The target was a VOC family protein.

Target sequence: MLSYVTFGVSDLASAREFYASLLSELDARPLLEMDRIIFFGQSMNKPMLAICIPFNKEPAAPGNGTMVAISPGSKELVDALYHKAIALGASCDGAPGQRIPGKFYGAYVRDADGNKIAFSHFG

Starting minibinder sequence: QSPIEAFEEILNKYGKKYVSSAMAFGALIHFRRDKKNAEKYLKILRQILKLVKLKKEVRERLIKRLEELAKEEKNKKVKKQIEEIIKELEAA

In silico complex, binder last:
């Protein structure tokens, strides 16, 4: 369904270090690295997350209401990836917790550019 | 939940397999953001450095970052701690 989603970043090298380390826990890696954009994923045939330097002259800024949700595979992995993202320099935007009893467990962070990431488990 | 708690969860609960050299730079990001906990972030940095092996290029980038932080640091005790870490990295 989705091919890739793009986050705007202000410093490609720093963002590469953050996302390479975080996404390695999901067996994702840099798949394609270009001048202003890097694609992370398990393979080119599966959904990818891209980070890019915005083309316009404005500073990178997150879209209001935009979020990328990652499904790590368990509540335990939601917790681990949340804490690792924070340790890598992200800010907390919602600690791990059961958001809907019996149905939805989630955690939320923002990267250095304010891009919002959810770690989600339906259960 | 604070960044200190996140580091403690990774270092103590989730185990050393989750620890990466990128977390050393993460500790310095939080050091700059949260100066009231500056010494705690430097202690965390030292813990991370005991658990990871740094490639030469990464070590050099970390030293450069620490030198920048030391230059701007106004707290003499914290500045001395940064300088001690730099010397340890240079000696390794």
């Amino acid at each position: 369904m989705l091919s890739y989603v793009t986050f705007g970043v202000s410093d490609l090298a720093s963002a590469r270090e953050f996302y390479a380390s975080l996404l390695s826990e999901l067996d994702a890696r840099p798949l394609l690295e270009m001048d202003r954009i890097i694609f992370f994923g398990q393979s080119m045939n599966k959904p990818m997350l891209a980070i890019c330097i915005p083309f316009n002259k404005e500073p990178a800024a997150p879209g209001n209401g935009t979020m990328v949700a990652i499904s790590p595979g368990s509540k335990e992995l939601v917790d681990a990836l949340y804490h690792k993202a924070i340790a890598l320099g992200a800010s907390c935007d919602g600690a791990p917790g059961q958001r809907i009893p019996g149905k939805f467990y989630g955690a939320y962070v923002r990267d250095a550019d304010g891009n919002k990431i959810a770690f989600s488990h339906f259960g | 939940q604070s960044p200190i708690e996140a580091f403690e969860e990774i270092l103590n609960k989730y185990g050393k397999k989750y620890v990466s050299s990128a977390m050393a730079f993460g500790a310095l990001i939080h050091f700059r953001r949260d100066k009231k906990n500056a010494e705690k972030y430097l202690k965390i940095l030292r813990q991370i450095l005991k658990l990871v092996k740094l490639k030469k290029e990464v070590r050099e980038r970390l030293i450069k970052r620490l030198e920048e932080l030391a230059k701007e640091e106004k707290n003499k005790k914290v500045k001395k701690q940064i300088e001690e870490i730099i010397k340890e990295l240079e000696a390794a």

All structures and changes in binding described here were computed predictions, not measurements.

Trial 1 made the binder changes Tyr14→Ile and Arg61→Tyr, and the predicted hold on the target was essentially unchanged. In helix 1, Ile14 kept the tyrosine's contacts with target Ala80 and His83 but not Asp79. In helix 4, Tyr61 gave up the salt bridge to target Glu17, which suggested that this charge pair was dispensable. The starting design remained the current lead.

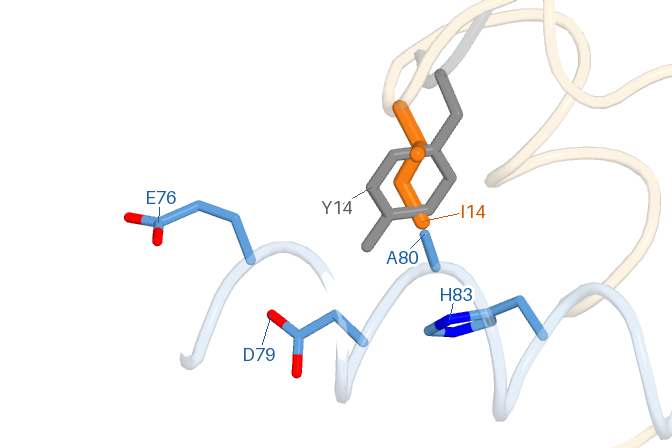
Tyr14→Ile, with the old side chain in gray, the new one in orange, and target Glu76, Asp79, Ala80 and His83 in blue. Here and below, any dashes link polar atoms that lie close in one sampled model; only those that persist from model to model count as bonds in the text.

Trial 2 tested Ile29→Phe in helix 2, and its computed effect on binding was strongly unfavorable. Both side chains lay against target Gly89, but binder Arg33 lost its hydrogen bond to that glycine's backbone. The larger ring may have disturbed the fit along this target loop.

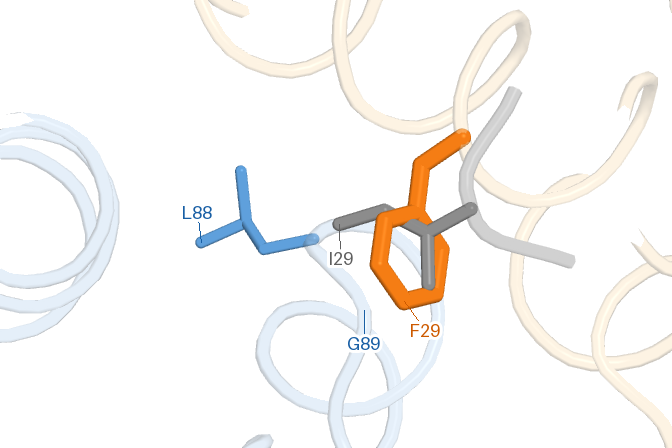
Ile29→Phe beside target Leu88 and Gly89.

Trial 3 combined Glu9→Val and Glu57→Asp, and binding was expected to be stronger than the current lead's. Val9 touched target His83 as the glutamate had, while binder Tyr14 lost contact with that histidine. Position 57, in helix 4, had no steady target contact in either form. A nonpolar neighbor may have suited the histidine ring better, though neither change was tested alone. Both were carried forward.

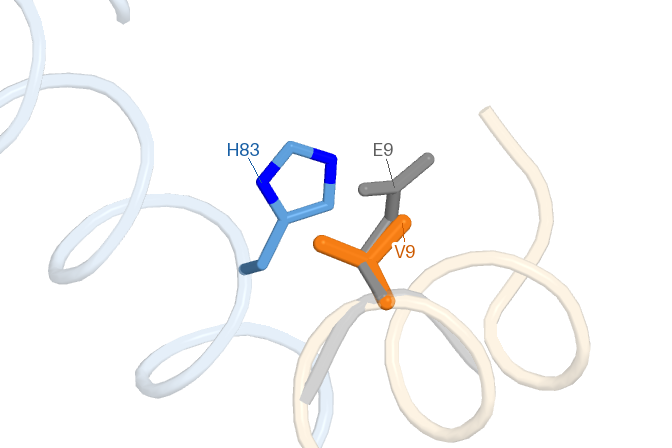
Glu9→Val beside target His83.

Trial 4 set Gly26→Leu against the current lead, and its modelled binding was far inferior. Gly26, in helix 2, had only grazed target Ala87, Leu88 and Gly89, and with leucine there the binder could not be placed reliably on the target. Having no side chain probably let the helix approach closely, in a space too tight for leucine.

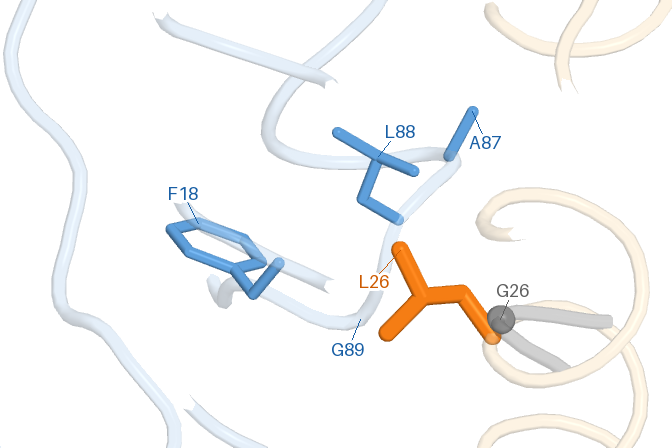
Gly26→Leu laid onto the earlier design's pose, with target Phe18, Ala87, Leu88 and Gly89.

Carrying Phe7→Leu and Ser20→Asn in trial 5, the modelled complex appeared less stable than the current lead's. Leu7 still met target Ala87, and the loop residue Asn20 kept the hydrogen bond to target Ser21. Other contacts shifted: binder Pro3, Ala6 and Tyr14 parted from target Ile86, His83 and Asp79, respectively, while Tyr14 regained His83. Helix 1 may have settled less well, but either change could have been responsible.

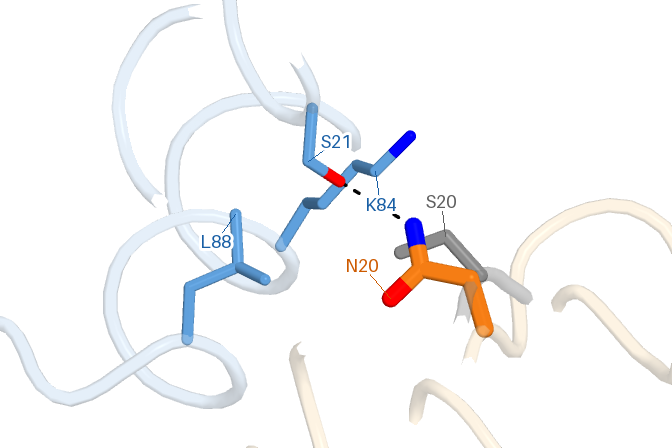
Ser20→Asn near target Ser21, Lys84 and Leu88.

In trial 6, with Ala6→Ser and Ile29→Tyr, the binder's predicted hold was about the same. Ser6 kept the alanine's contacts with target His83 and Ile86 and added a hydrogen bond to His83, while binder Gln1 lost its own. Tyr29 stayed against target Gly89, but binder Arg33 lost its bond to the backbone there, as it had with phenylalanine. A gain and a loss may have cancelled, and neither change was kept.

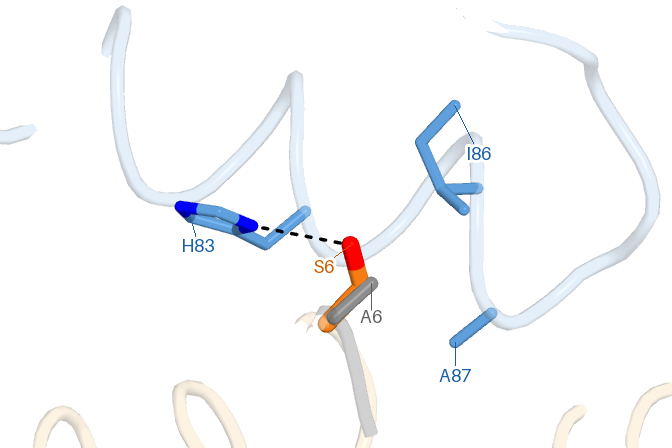
Ala6→Ser near target His83, Ile86 and Ala87.

Trial 7 paired Phe7→Tyr with Ala22→His, and the computed effect on binding was about nil. Tyr7 stayed against target Ala87 and added a hydrogen bond to its backbone. His22 rested against target Glu17, Phe18 and Leu88, where alanine had hardly reached the surface. However, the backbone hydrogen bond between binder Tyr18 and target Lys84 disappeared, perhaps offsetting these additions. The current lead stood.

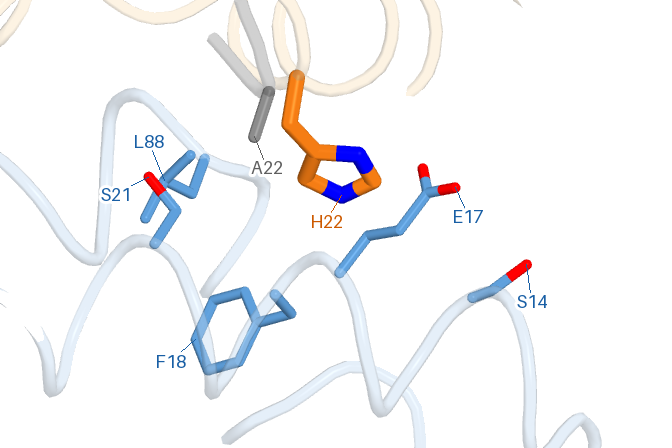
Ala22→His among target Ser14, Glu17, Phe18, Ser21 and Leu88.

For Ala6→Ile with Tyr14→Phe, in trial 8, binding was expected to be much weaker than the current lead's. Ile6 still touched target His83 and Ile86, but Phe14 lost the tyrosine's contacts with target Asp79 and Ala80. Binder Val9 and Ile10 also came away from the target. Bulk at position 6 could have pried helix 1 loose, although the missing hydroxyl at position 14 may also have mattered.

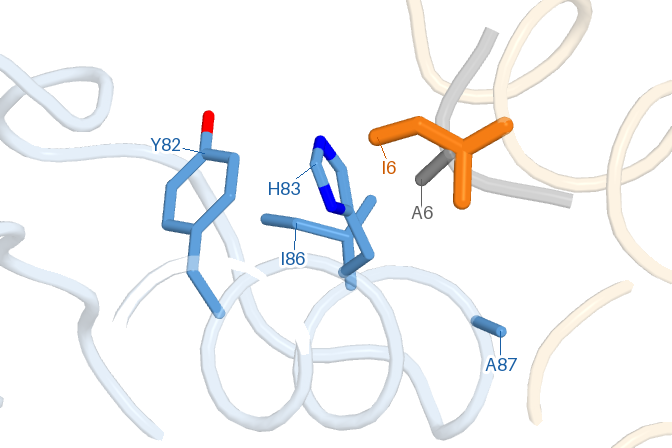
Ala6→Ile near target Tyr82, His83, Ile86 and Ala87.

Trial 9 compared Val9→Met plus Lys40→Glu with the current lead, and predicted binding was superior. Met9 kept the contact with target His83, and binder Tyr14 now touched and hydrogen-bonded to that histidine as binder Gln1 let go. Position 40, in helix 3, made no steady target contact before or after. Flexible methionine may have fitted the ring better, but a contribution from the charge reversal could not be excluded. This variant became the current lead.

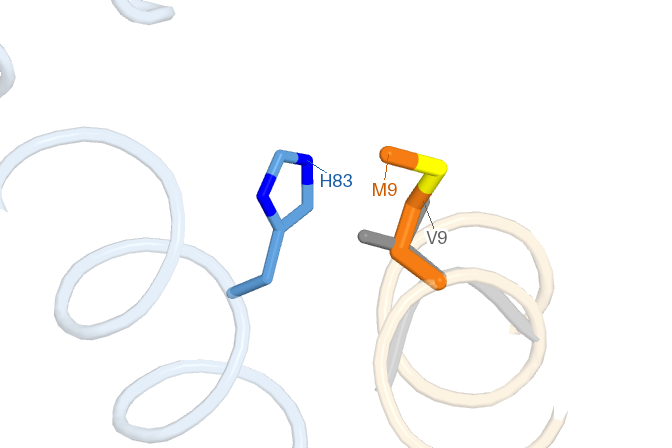
Val9→Met beside target His83.

With Ala6→Leu and Phe7→Val in trial 10, the computed complex appeared far less stable than the current lead's. Leu6 retained target His83 and Ile86, but Val7 only brushed target Ala87, where the phenyl ring had rested. Binder Ile10, Tyr14 and Tyr18 lost contacts with target Lys84, Asp79 and Ala80, respectively. As in trial 8, a larger residue 6 accompanied losses along the helix, though shrinking residue 7 was also a plausible cause.

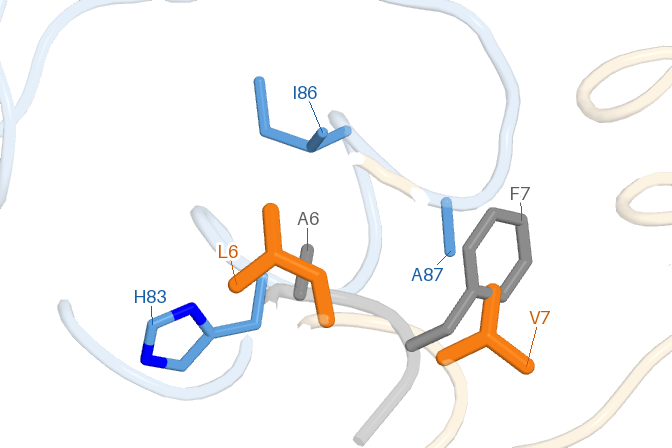
Ala6→Leu and Phe7→Val near target His83, Ile86 and Ala87.

In trial 11, Ala6→Ser was made alone, and the binder's predicted hold was stronger. Serine again hydrogen-bonded to target His83 while keeping the alanine's contacts with His83 and Ile86. Binder Tyr14 gave up its hydrogen bond to the histidine, and binder Pro3 and Phe25 lost touch with target Ile86 and Glu17, respectively. The hydroxyl apparently supplied a polar partner with little added bulk. The change was carried forward, and it hinted that Tyr29 had masked a benefit in trial 6.

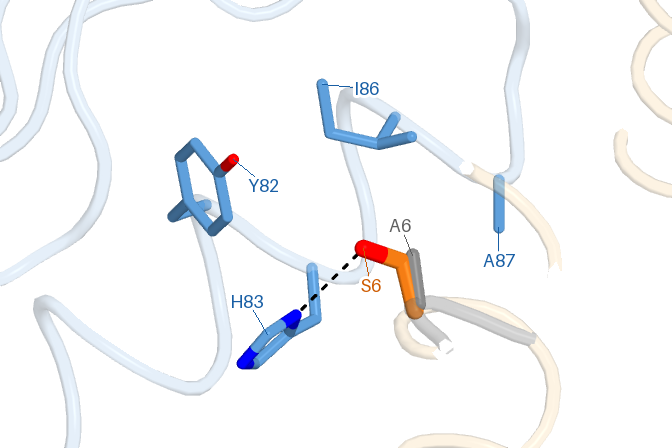
Ala6→Ser near target Tyr82, His83, Ile86 and Ala87.

Trial 12 introduced Ile10→Asp and Ile29→Tyr, and the modelled effect on binding was strongly unfavorable. Asp10 still lay against target His83 and Lys84, but put a charge where a hydrophobic side chain had been, probably at a cost in lost hydration. Tyr29 stayed on target Gly89, and binder Arg33 once more lost its hydrogen bond there. Both changes may have contributed.

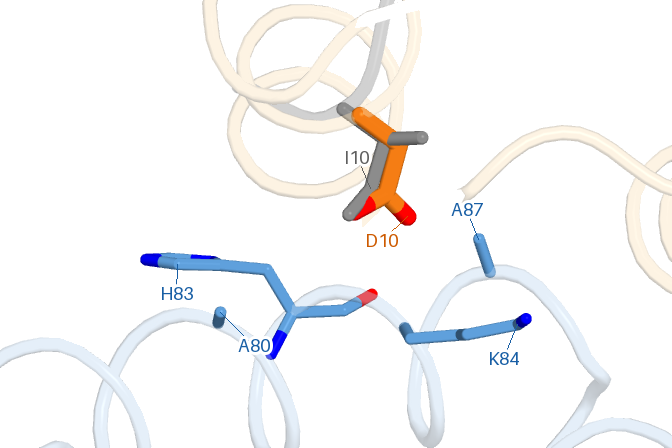
Ile10→Asp among target Ala80, His83, Lys84 and Ala87.

For trial 13, Tyr18→Asp with Met23→Phe, expected binding was weaker than the current lead's. The loop residue Tyr18 had rested against target Glu25 and Ala80 and made a backbone hydrogen bond with Lys84, whereas Asp18 held no steady contact. Phe23 kept the methionine's contacts with target Ala87 and Leu88 and added Lys84. Binder Ser20 lost its bond to target Ser21, so a loosened loop was a likely explanation.

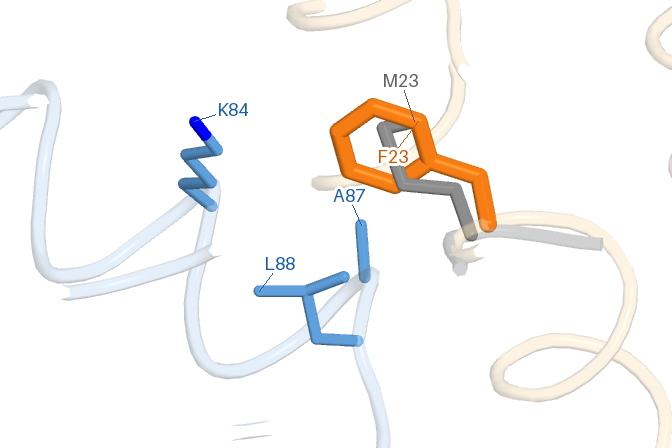
Met23→Phe near target Lys84, Ala87 and Leu88.

Trial 14 set Tyr18→Glu alone against the current lead, and computed binding was inferior. The tyrosine's contacts gave way to a carboxylate close to target Glu25, and binder Ile10 and Met23 lost target His83 and Leu88, respectively. Repulsion between like charges probably added to the cost of removing the ring.

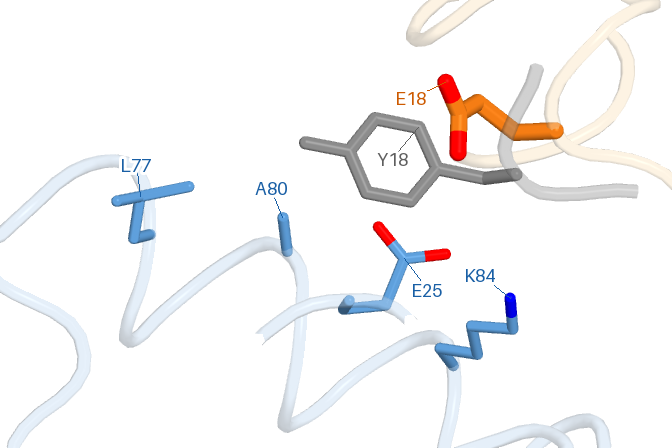
Tyr18→Glu among target Glu25, Leu77, Ala80 and Lys84.

Carrying Ser6→Thr and Met23→Gln in trial 15, the predicted complex appeared far less stable than the current lead's. Despite its hydroxyl, Thr6 lost the hydrogen bond to target His83, scarcely reached that residue, and left target Ile86. Gln23 kept target Ala87 but not Leu88. Branching at position 6 or a polar amide on this hydrophobic patch could each have spoiled the fit.

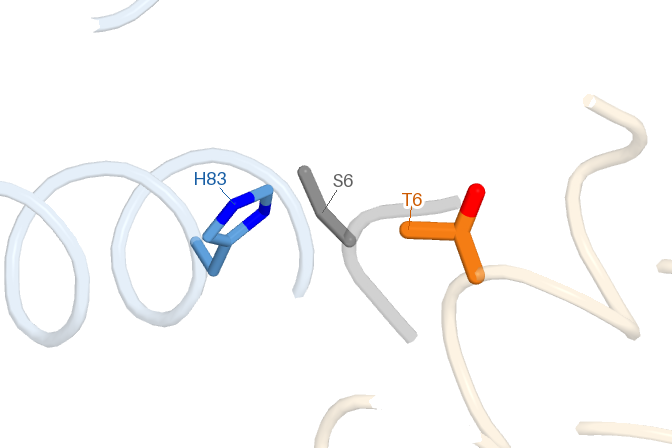
Ser6→Thr beside target His83, with the old binder laid onto the new pose.

In trial 16, with Tyr18→Gly and Ala22→Ser, the binder's modelled hold was weaker. Gly18 preserved the backbone hydrogen bond with target Lys84 but had no side chain to cover Glu25 and Ala80. Ser22 gained a hydrogen bond to target Glu17, while binder Met23 lost target Leu88. The polar bonds seemed unable to replace the tyrosine's packing.

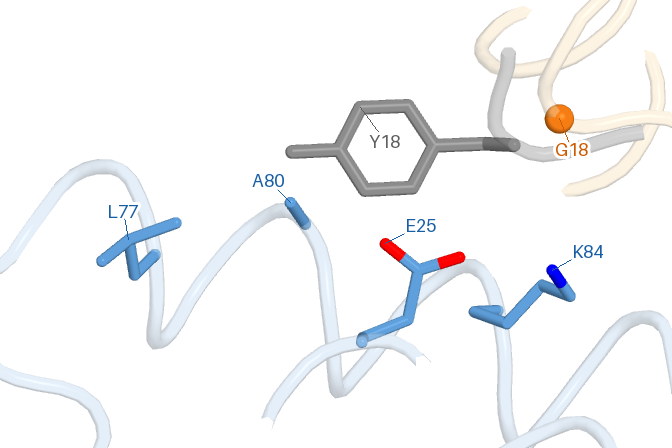
Tyr18→Gly among target Glu25, Leu77, Ala80 and Lys84.

Trial 17 joined Tyr18→Val to Arg61→Tyr, and the predicted effect on binding was unfavorable. Val18 touched target Glu25 and Lys84 and kept the backbone hydrogen bond, but did not reach target Ala80. Tyr61 again lacked the salt bridge to target Glu17. Since that loss had been tolerated in trial 1, the smaller residue 18 was the likelier cause.

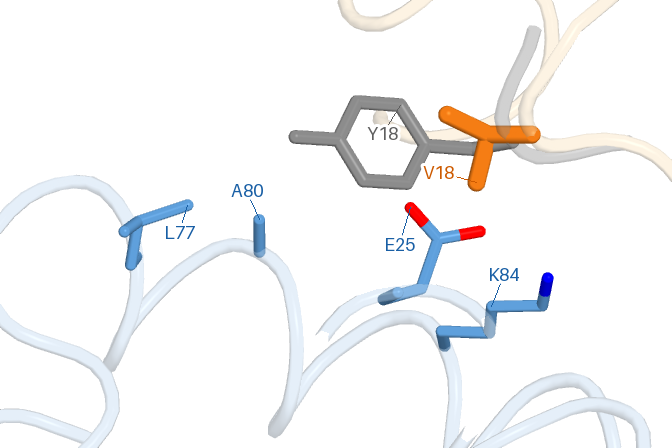
Tyr18→Val among target Glu25, Leu77, Ala80 and Lys84.

For Ile10→Asp alone, in trial 18, binding was expected to be much weaker than the current lead's. Asp10 kept target His83 but lost Lys84, and binder Tyr18 lost its backbone hydrogen bond with that lysine. This change was thus enough for a drop like that of trial 12. Despite the nearby positive charge, the site seemed to need a nonpolar side chain.

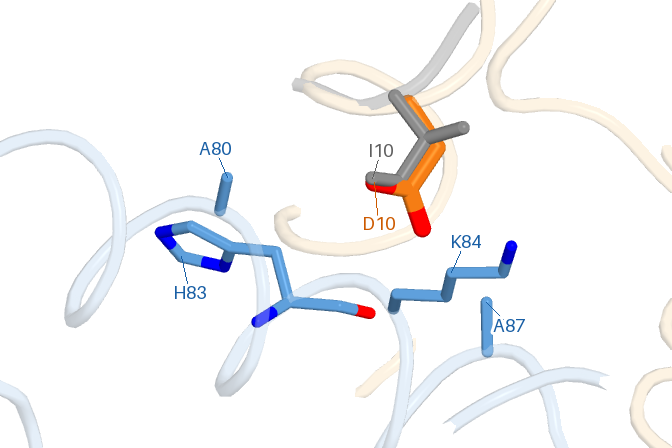
Ile10→Asp near target Ala80, His83, Lys84 and Ala87.

Trial 19 set Ser6→Ala with Ile10→Leu against the current lead, and predicted binding was practically indistinguishable. Leu10 met target His83 and Lys84 as isoleucine had, consistent with a site that accepted either aliphatic shape. Ala6 lost the serine's hydrogen bond to His83, but binder Gln1 and Tyr14 regained theirs, possibly compensating. Neither change was kept.

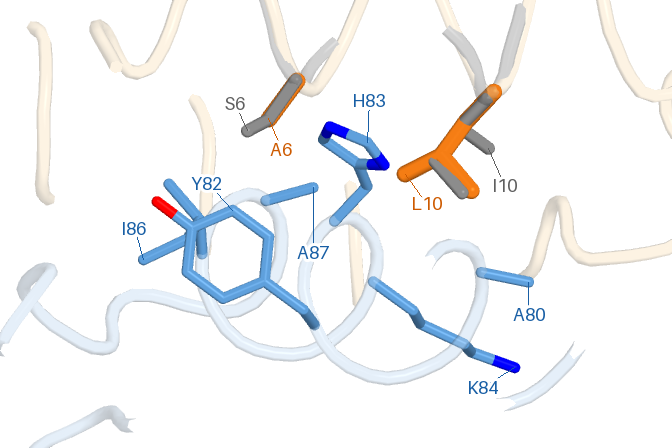
Ile10→Leu and Ser6→Ala near target Ala80, His83, Lys84, Ile86 and Ala87.

The best design overall came from trial 11. It differed from the start by Ala6→Ser, Glu9→Met, Lys40→Glu and Glu57→Asp, and its predicted binding was far better, with a confidently modelled interface.

Final sequence: QSPIESFEMILNKYGKKYVSSAMAFGALIHFRRDKKNAEEYLKILRQILKLVKLKKDVRERLIKRLEELAKEEKNKKVKKQIEEIIKELEAA

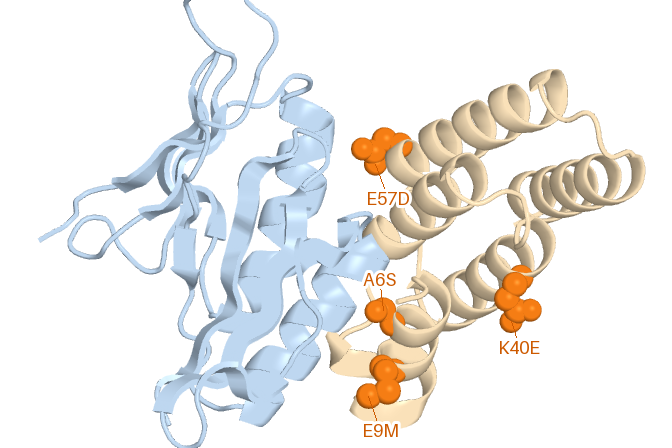
The whole final complex, with the target in pale blue, the binder in pale orange, and side chains that differ from the start as orange spheres.

The predictions favored a binder that fitted closely along the target helix from Asp79 to Leu88 and the loop at Gly89. Around target His83, they favored a small residue at binder position 6, preferably serine, and isoleucine or leucine at position 10. Methionine at position 9 belonged to the best design, though it was never tested alone. An aromatic residue at binder position 7 suited target Ala87, and tyrosine at position 18, spanning target Glu25 and Ala80, fared better than every variant that replaced it. Binder Tyr14, Ser20, Met23, Ile29, His30 and Arg33 made up the rest of the interface, along with an Arg61 salt bridge that seemed less important.

The predictions disfavored leucine in place of binder Gly26, phenylalanine at position 29, and acidic side chains at positions 10 and 18. On the weaker evidence of paired changes, they also disfavored bulky or branched residues at position 6, smaller aliphatic ones at position 7, and glutamine at position 23. Added hydrogen bonds did not reliably improve predicted binding, and the clearest gain from one came with a small side chain that kept its existing packing.